The target was an HTH lysR-type domain-containing protein from Clostridiales bacterium, possibly a single domain of the full protein.

Target sequence: MYTKVRVTLRNDDCEHEGHGFGRGIELLLAGVERHGSLNRAAKEMGMAYSKAWRIIKQAEEEFHIELLSRDGPHGSTLTEEGRVLFGRYVEMLHAAEQGALAVFDKYYKDIR

Starting nanobody, numbered sequentially rather than by an antibody scheme: EVQLVESGGGLVQAGGSLRLSCVASGIKIENNMLAWYRQPPGNERDWVATIFPRSTYYADSVKGRFTVSRDNAKNTLYLQMNSLEPEDTATYYCWDYGYAIWGQGTLVTVSS

Here is the predicted structure of the unmutated complex.
């Protein structure tokens, strides 16, 4: 038995449910940091490039920020706003995982 | 006031090793997403490595030679650099994604 947590950031002003900022975007942005390329980040995830781009653009519209920029012929990099949101998301996810694990260990650590 | 202060830079011969430190004050870096960047003379800042709460990622150019770690008790991020090459010559910066702050940098010079 184990616990798994998902965190999604949403903008309160979003008119439809949308997808927000969740694990998919987190993994794409991590891949962009490593490779300087959204296409390579998408390939690592087994995701079509067009889907990756749509996911990024939808989050940019929901949060009114740019997550990625194109710096000439060198591909894509995270914007400073993108890096900030990415890092804050990772911190929130970790805090939630620690909270869930604490309760899980209270009731289930001896069954493991 | 929130600050990141890098230290440990200096002159080293090719093949040598250095350990850089980034001491945080005014914030706790535990569970934060942090990175090392470097700026070679006359060039833009390049990503070196990013540490997540439970994982670390490296640029291909430093993988296997550089190791990032953190000491939560000392509120300090480290960069261990081994097998240094002249192309590793740069000013090294630490970055906290969530707080959106840079350190002042520490110069590393690798001589042939």
């Amino acid at each position: 038995m184990y616990t798994k947590v998902r965190v999604t950031l949403r903008n309160d002003d979003c008119e439809h449910e949308g997808h927000g900022f969740g694990r998919g975007i987190e993994l794409l942005l991590a891949g962009v940091e490593r490779h300087g390329s959204l296409n390579r980040a998408a390939k690592e995830m087994g995701m079509a490039y067009s889907k990756a781009w749509r996911i990024i653009k939808q989050a940019e519209e929901e949060f009114h920020i740019e997550l990625l920029s194109r710096d000439g012929p060198h591909g894509s990099t995270l914007t400073e706003e993108g890096r900030v949101l990415f890092g804050r998301y990772v911190e929130m996810l970790h805090a939630a995982e620690q909270g869930a694990l604490a309760v899980f260990d209270k009731y289930y650590k001896d069954i493991r | 006031e929130v600050q990141l202060v890098e230290s440990g830079g200096g002159l080293v011969q090719a093949g040598g090793s250095l350990r850089l430190s980034c001491v945080a004050s005014g914030i706790k870096i535990e569970n934060n997403m942090l990175a090392w960047y470097r700026q070679p003379p006359g060039n833009e800042r390049d990503w070196v490595a990013t540490i997540f709460p439970r994982s670390t990622y490296y640029a291909d150019s430093v993988k296997g030679r550089f190791t990032v770690s953190r000491d939560n008790a000392k509120n300090t991020l480290y960069l261990q650099m081994n097998s240094l090459e002249p192309e590793d010559t740069a000013t090294y910066y630490c970055w906290d994604y969530g707080y959106a702050i840079w350190g002042q940098g520490t110069l590393v010079t690798v001589s042939s």

Every structure and every statement about binding here comes from computation, with no experimental measurement behind it.

## Mutant 1: F52L

With F52L in CDR2, affinity for the target was predicted to increase. The binder's F52 had rested against target F86 and V90, while the smaller leucine kept only V90. Elsewhere, framework W102 gained a hydrogen bond to target E80. Leucine may have preserved enough hydrophobic contact while letting the binder settle differently on the helical surface. This mutant became the parent sequence.

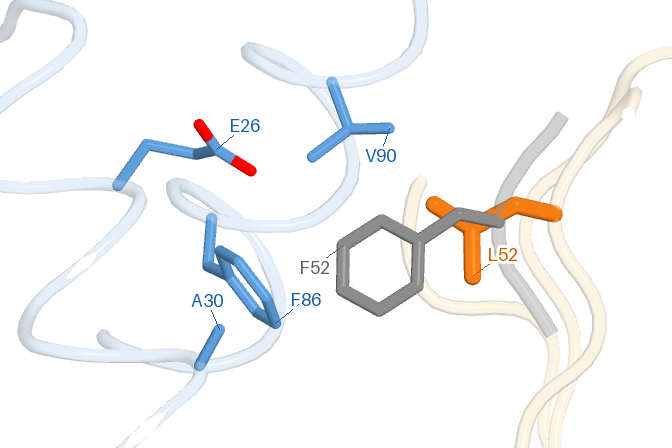
F52L with target E26, A30, F86 and V90, showing the old side chain in gray, the new one in orange and the target's residues in blue. The close-ups each come from a single predicted structure, whose polar contacts are dashed; the text counts only contacts that most of the models share.

## Mutant 2: N31Y

The interface for N31Y, in CDR1, was predicted to be worse than that of the parent sequence. Tyrosine lay against target H94, as asparagine had, and binder Y57 picked up a contact with target R34. However, the hydrogen bonds from the binder's M33 backbone to target E91 and from W102 to target E80 disappeared. Accommodating the ring may have shifted the binder enough to break them. N31 was kept.

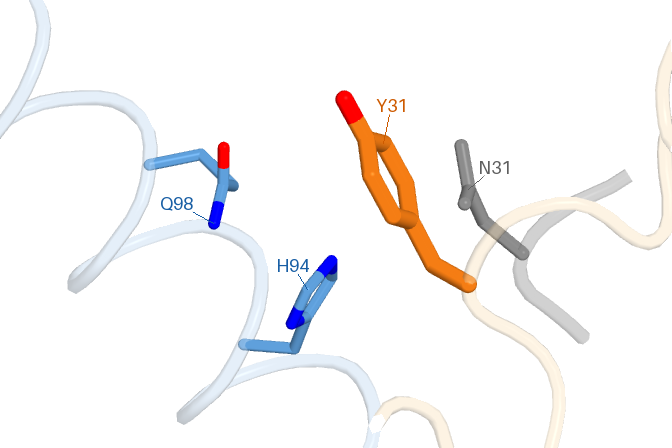
N31Y with target H94 and Q98.

## Mutant 3: P53H+G98S

If P53H+G98S were made, binding would probably be severely compromised. In the parent sequence, CDR2 P53 touched target H94, and CDR3 G98 hydrogen-bonded through its backbone to target R88. The mutant could not be placed reliably on the target. Either substitution could have been responsible, and neither was carried forward.

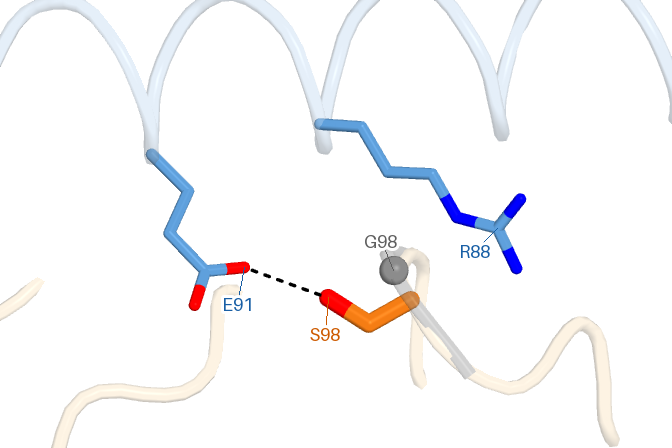
G98S with target R88 and E91.

## Mutant 4: W95S+A100I

Within CDR3, W95S+A100I sharply decreased predicted affinity. Both original residues had leaned on target V84, and the mutant had no dependable binding orientation. Serine gave up tryptophan's broad nonpolar surface, while isoleucine added branched bulk where only a methyl group had been. Lost contact and crowding were both plausible, but their effects could not be separated. The pair was dropped.

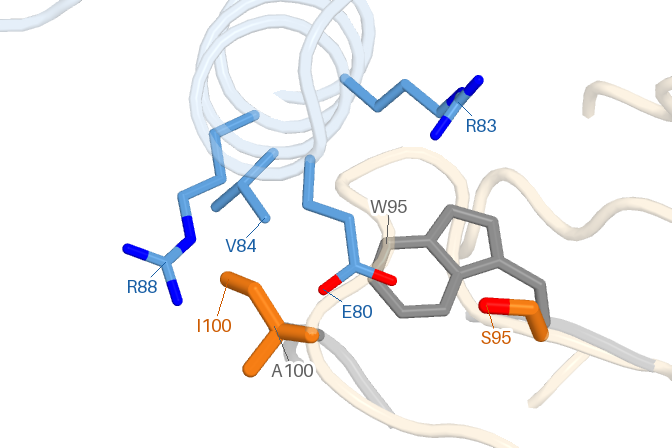
W95S+A100I laid onto the earlier design's pose, with target E80, R83, V84 and R88.

## Mutant 5: G98R

With G98R, the binder was expected to grip the target far less well. The glycine backbone had formed a hydrogen bond with target R88, whereas no convincing complex emerged with arginine. Glycine takes little room and can adopt backbone angles that other residues disfavor, so the loop may have needed it to reach R88. A positive charge beside R88 could have added to the cost. G98 stayed.

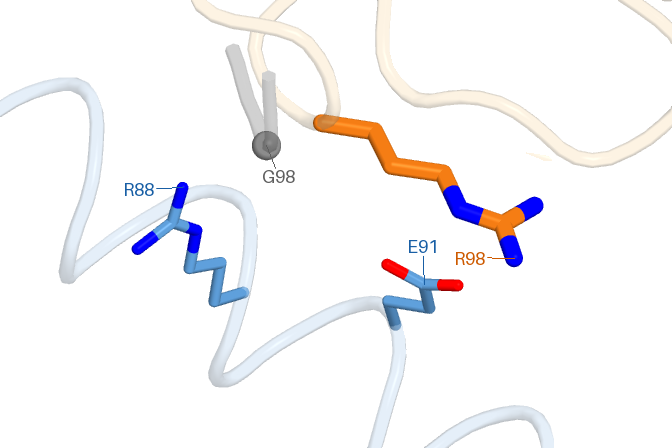
G98R with target R88 and E91.

## Mutant 6: G98F

The G98F mutant had lower predicted affinity than the parent sequence. The binder took up a different position, in which F98 only grazed target K4 and no longer made the backbone bond to target R88. Because phenylalanine is uncharged, this suggested that the trouble at position 98 extended to size or backbone shape. The substitution was discarded.

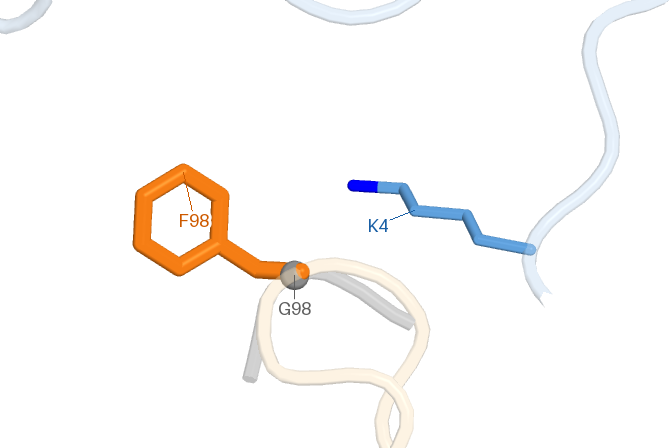
G98F with target K4, with the old binder laid onto the new pose.

## Mutant 7: Y99D

With Y99D in CDR3, affinity was predicted to decrease. The tyrosine had only brushed target R88. Although aspartate can pair with arginine, D99 made no lasting contact with the target, and binder N31 also lost its contact with target H94. The short side chain may have been poorly placed to reach R88, though the contacts explained little here. Y99 was retained.

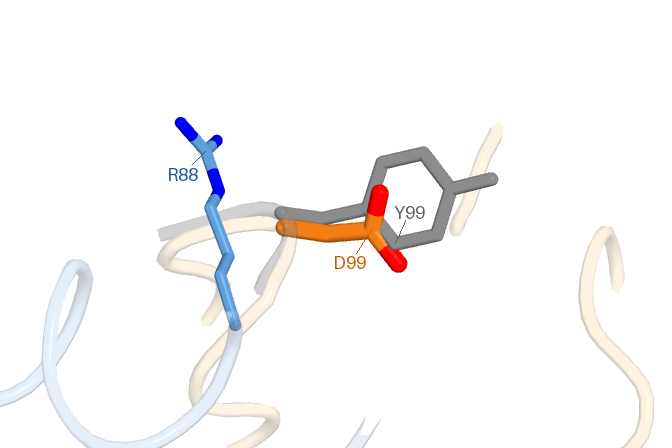
Y99D with target R88.

## Mutant 8: M33K

The interface for M33K, in CDR1, was predicted to be much worse than that of the parent sequence. Methionine had nestled against target F86 and V90, with its backbone hydrogen-bonded to target E91. With lysine, the binder's placement became uncertain. The two side chains are similar in length, so the likelier problem was the cost of bringing a charge into a hydrophobic patch. M33 was kept.

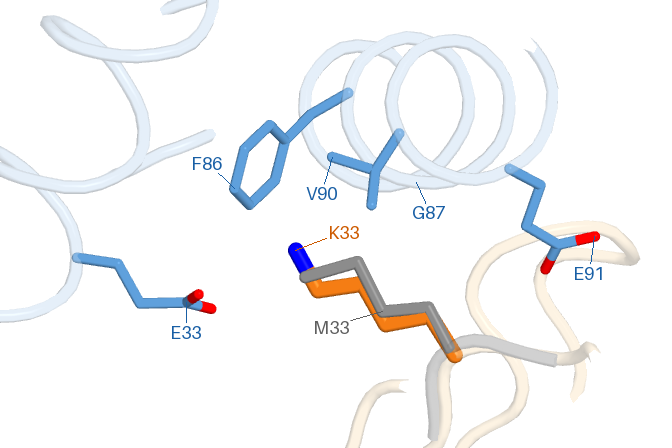
M33K laid onto the earlier design's pose, with target E33, F86, G87, V90 and E91.

## Mutant 9: N32R

If N32R were made in CDR1, binding would probably weaken. Asparagine had rested against target E91, and arginine formed a salt bridge with it. Binder Y57 also touched target R34, and binder D96 no longer sat close to the like charge of E91. Against these gains, the binder lost the M33 backbone bond to E91 and the Y97 contact with target F86. The new ion pair apparently did not make up for those losses, and it was not carried forward.

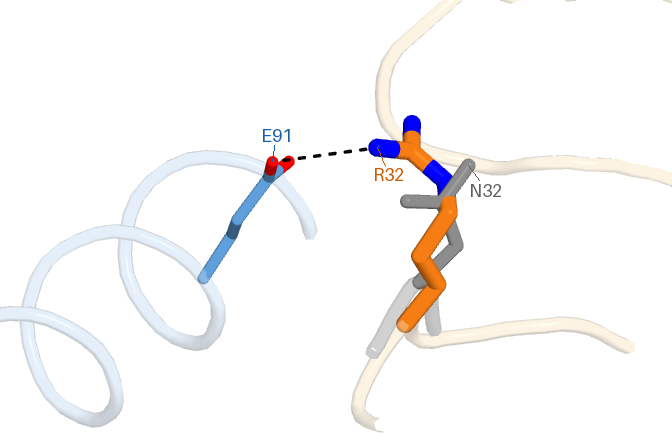
N32R with target E91.

## Mutant 10: G98S+A100Y

Within CDR3, G98S+A100Y greatly reduced predicted affinity. The parent sequence had used the G98 backbone to hold target R88 and A100 to touch target V84, but the mutant yielded no trustworthy model of the complex. Both substitutions enlarged small residues close to the target helix, which may have crowded the loop. Neither was tested alone, and both were dropped.

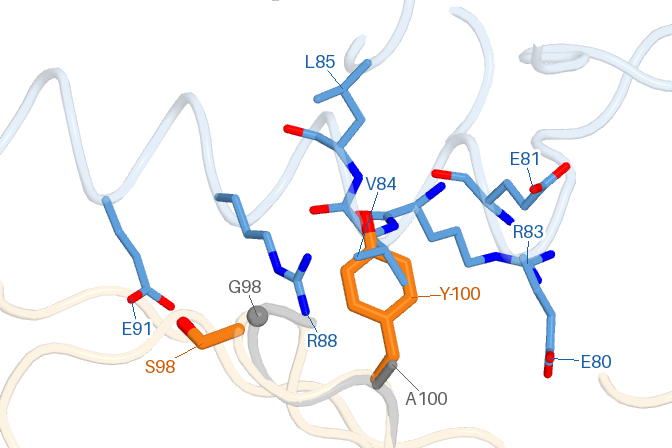
G98S+A100Y laid onto the earlier design's pose, with target E80, E81, R83, V84, L85, R88 and E91.

## Mutant 11: E30K+G98R

With E30K+G98R, the modelled binder gripped the target far worse. E30, in CDR1, had made no consistent target contact, while G98 had supplied the backbone bond to target R88. The mutant could not be positioned with confidence. G98R alone had already done as much, so the charge reversal at position 30 offered no rescue and its own effect remained unknown. The parent sequence was unchanged.

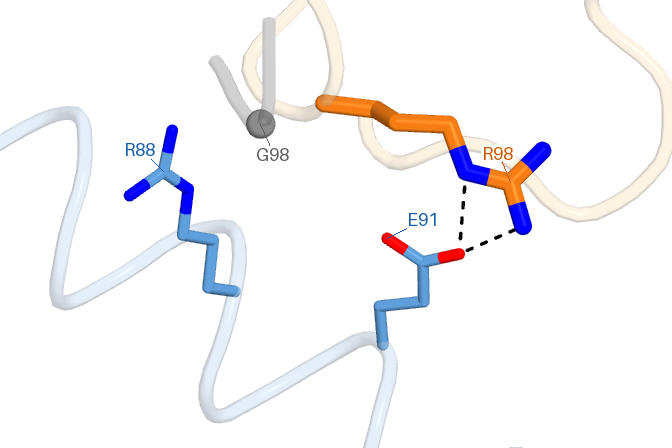
G98R with target R88 and E91.

## Mutant 12: N32K

The N32K mutant had far lower predicted affinity than the parent sequence. Where asparagine had touched target E91, lysine left the binder without a reliable placement. Together with N32R, this suggested that a long, positive side chain fitted poorly here despite the nearby glutamate. The contacts did not show why lysine fared worse than arginine. N32 stayed.

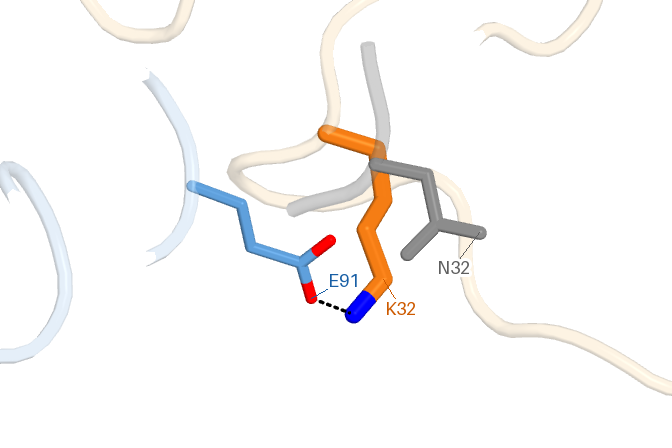
N32K with target E91.

## Mutant 13: P53G+A100G

With P53G+A100G, affinity was predicted to increase. P53 and A100 had sat against target H94 and V84, respectively, and the glycines only skimmed them. Binder N31 and N32 also lost their contacts with target H94 and E91. In exchange, binder L52 reached H94, M33 settled against E91, and framework Y37 pressed against target E33. Smaller, more flexible residues may have let these other side chains seat better, although neither glycine could be credited alone. This mutant became the parent sequence.

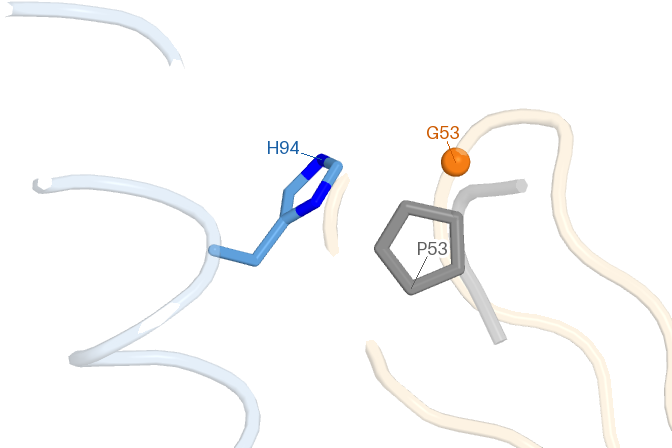
P53G with target H94.

## Mutant 14: Y97T

The interface for Y97T, in CDR3, was predicted to be far worse than that of the parent sequence. The tyrosine had lain across target R83, F86 and G87. With threonine the binder docked differently, and T97 made only glancing contacts with target K4, R23, E26, H94 and E97. A glycine on a helix leaves a flat opening that suits an aromatic ring, and threonine was probably too small to cover it. Y97 was retained.

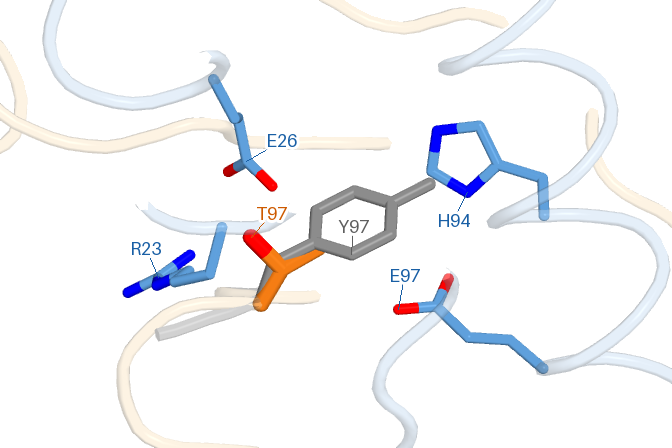
Y97T with target R23, E26, H94 and E97, with the old binder laid onto the new pose.

## Mutant 15: Y57D

If Y57D were made in CDR2, binding would probably improve. In the parent sequence Y57 had no stable target contact, whereas aspartate formed a salt bridge with target R34. The binder's Y58 backbone gained a hydrogen bond to the same arginine. These additions apparently outweighed any repulsion from framework K63, which now also lay near R34. This mutant became the parent sequence.

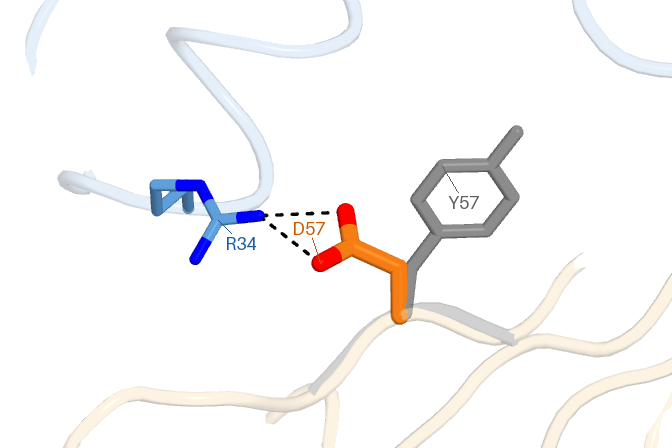
Y57D with target R34.

## Mutant 16: G98Y

Within CDR3, G98Y strongly decreased predicted affinity. Glycine had still been making its backbone bond to target R88, and with tyrosine no credible bound arrangement was found. As with arginine and phenylalanine, the side chain probably crowded the site or disfavored the loop's shape. The substitution was discarded.

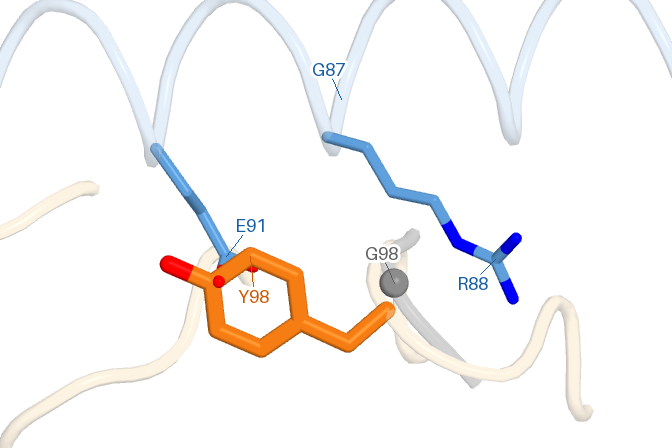
G98Y laid onto the earlier design's pose, with target G87, R88 and E91.

## The final design

The best design overall was mutant 15, carrying F52L+P53G+Y57D+A100G. It was predicted to bind far better than the starting nanobody, and its interface was modelled with confidence.

Final sequence: EVQLVESGGGLVQAGGSLRLSCVASGIKIENNMLAWYRQPPGNERDWVATILGRSTDYADSVKGRFTVSRDNAKNTLYLQMNSLEPEDTATYYCWDYGYGIWGQGTLVTVSS

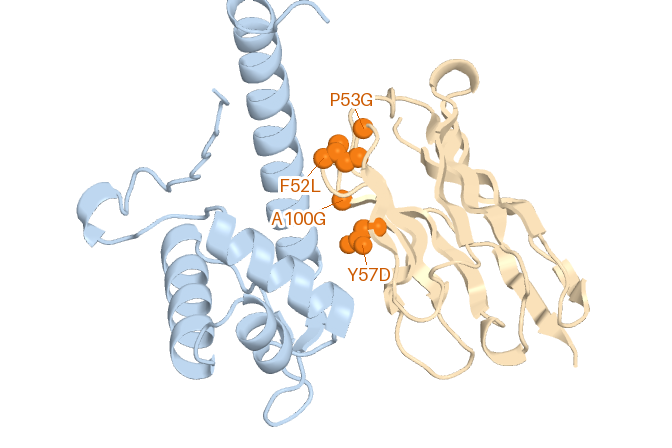
The whole final complex, with the target in pale blue, the binder in pale orange and the side chains that differ from the start as orange spheres.

## What the target wants from a binder

The predictions favored nonpolar and aromatic side chains over the target's helical patch at R83, V84, F86, G87 and V90. Binder M33 covered F86, G87 and V90, Y97 spanned R83, F86 and G87, and W95 lay against R83 and V84. Lysine at 33 and threonine at 97 were strongly disfavored, while W95 was changed only as part of a pair. At binder position 52, leucine was preferred to phenylalanine and ended up against target V90, E91 and H94.

Polar contacts surrounded this patch. The binder's M33 and G98 backbones bonded to target E91 and R88, framework Y37 bonded to target E33 and R83, and W102 bonded to target E80. Framework W47 also rested on target E33 and R34, though these framework residues were never varied. An acidic residue at binder position 57 suited target R34, which formed salt bridges with both D57 and D60 in the final model.

The predictions also favored glycine at binder position 98, where every mutant with a replacement fared worse, and glycines at 53 and 100 as a pair. They argued against tyrosine at 31, arginine or lysine at 32, and aspartate at 99. An opposite charge nearby was not enough to justify a substitution: the added salt bridge that helped was the one that left the central packing and backbone hydrogen bonds in place.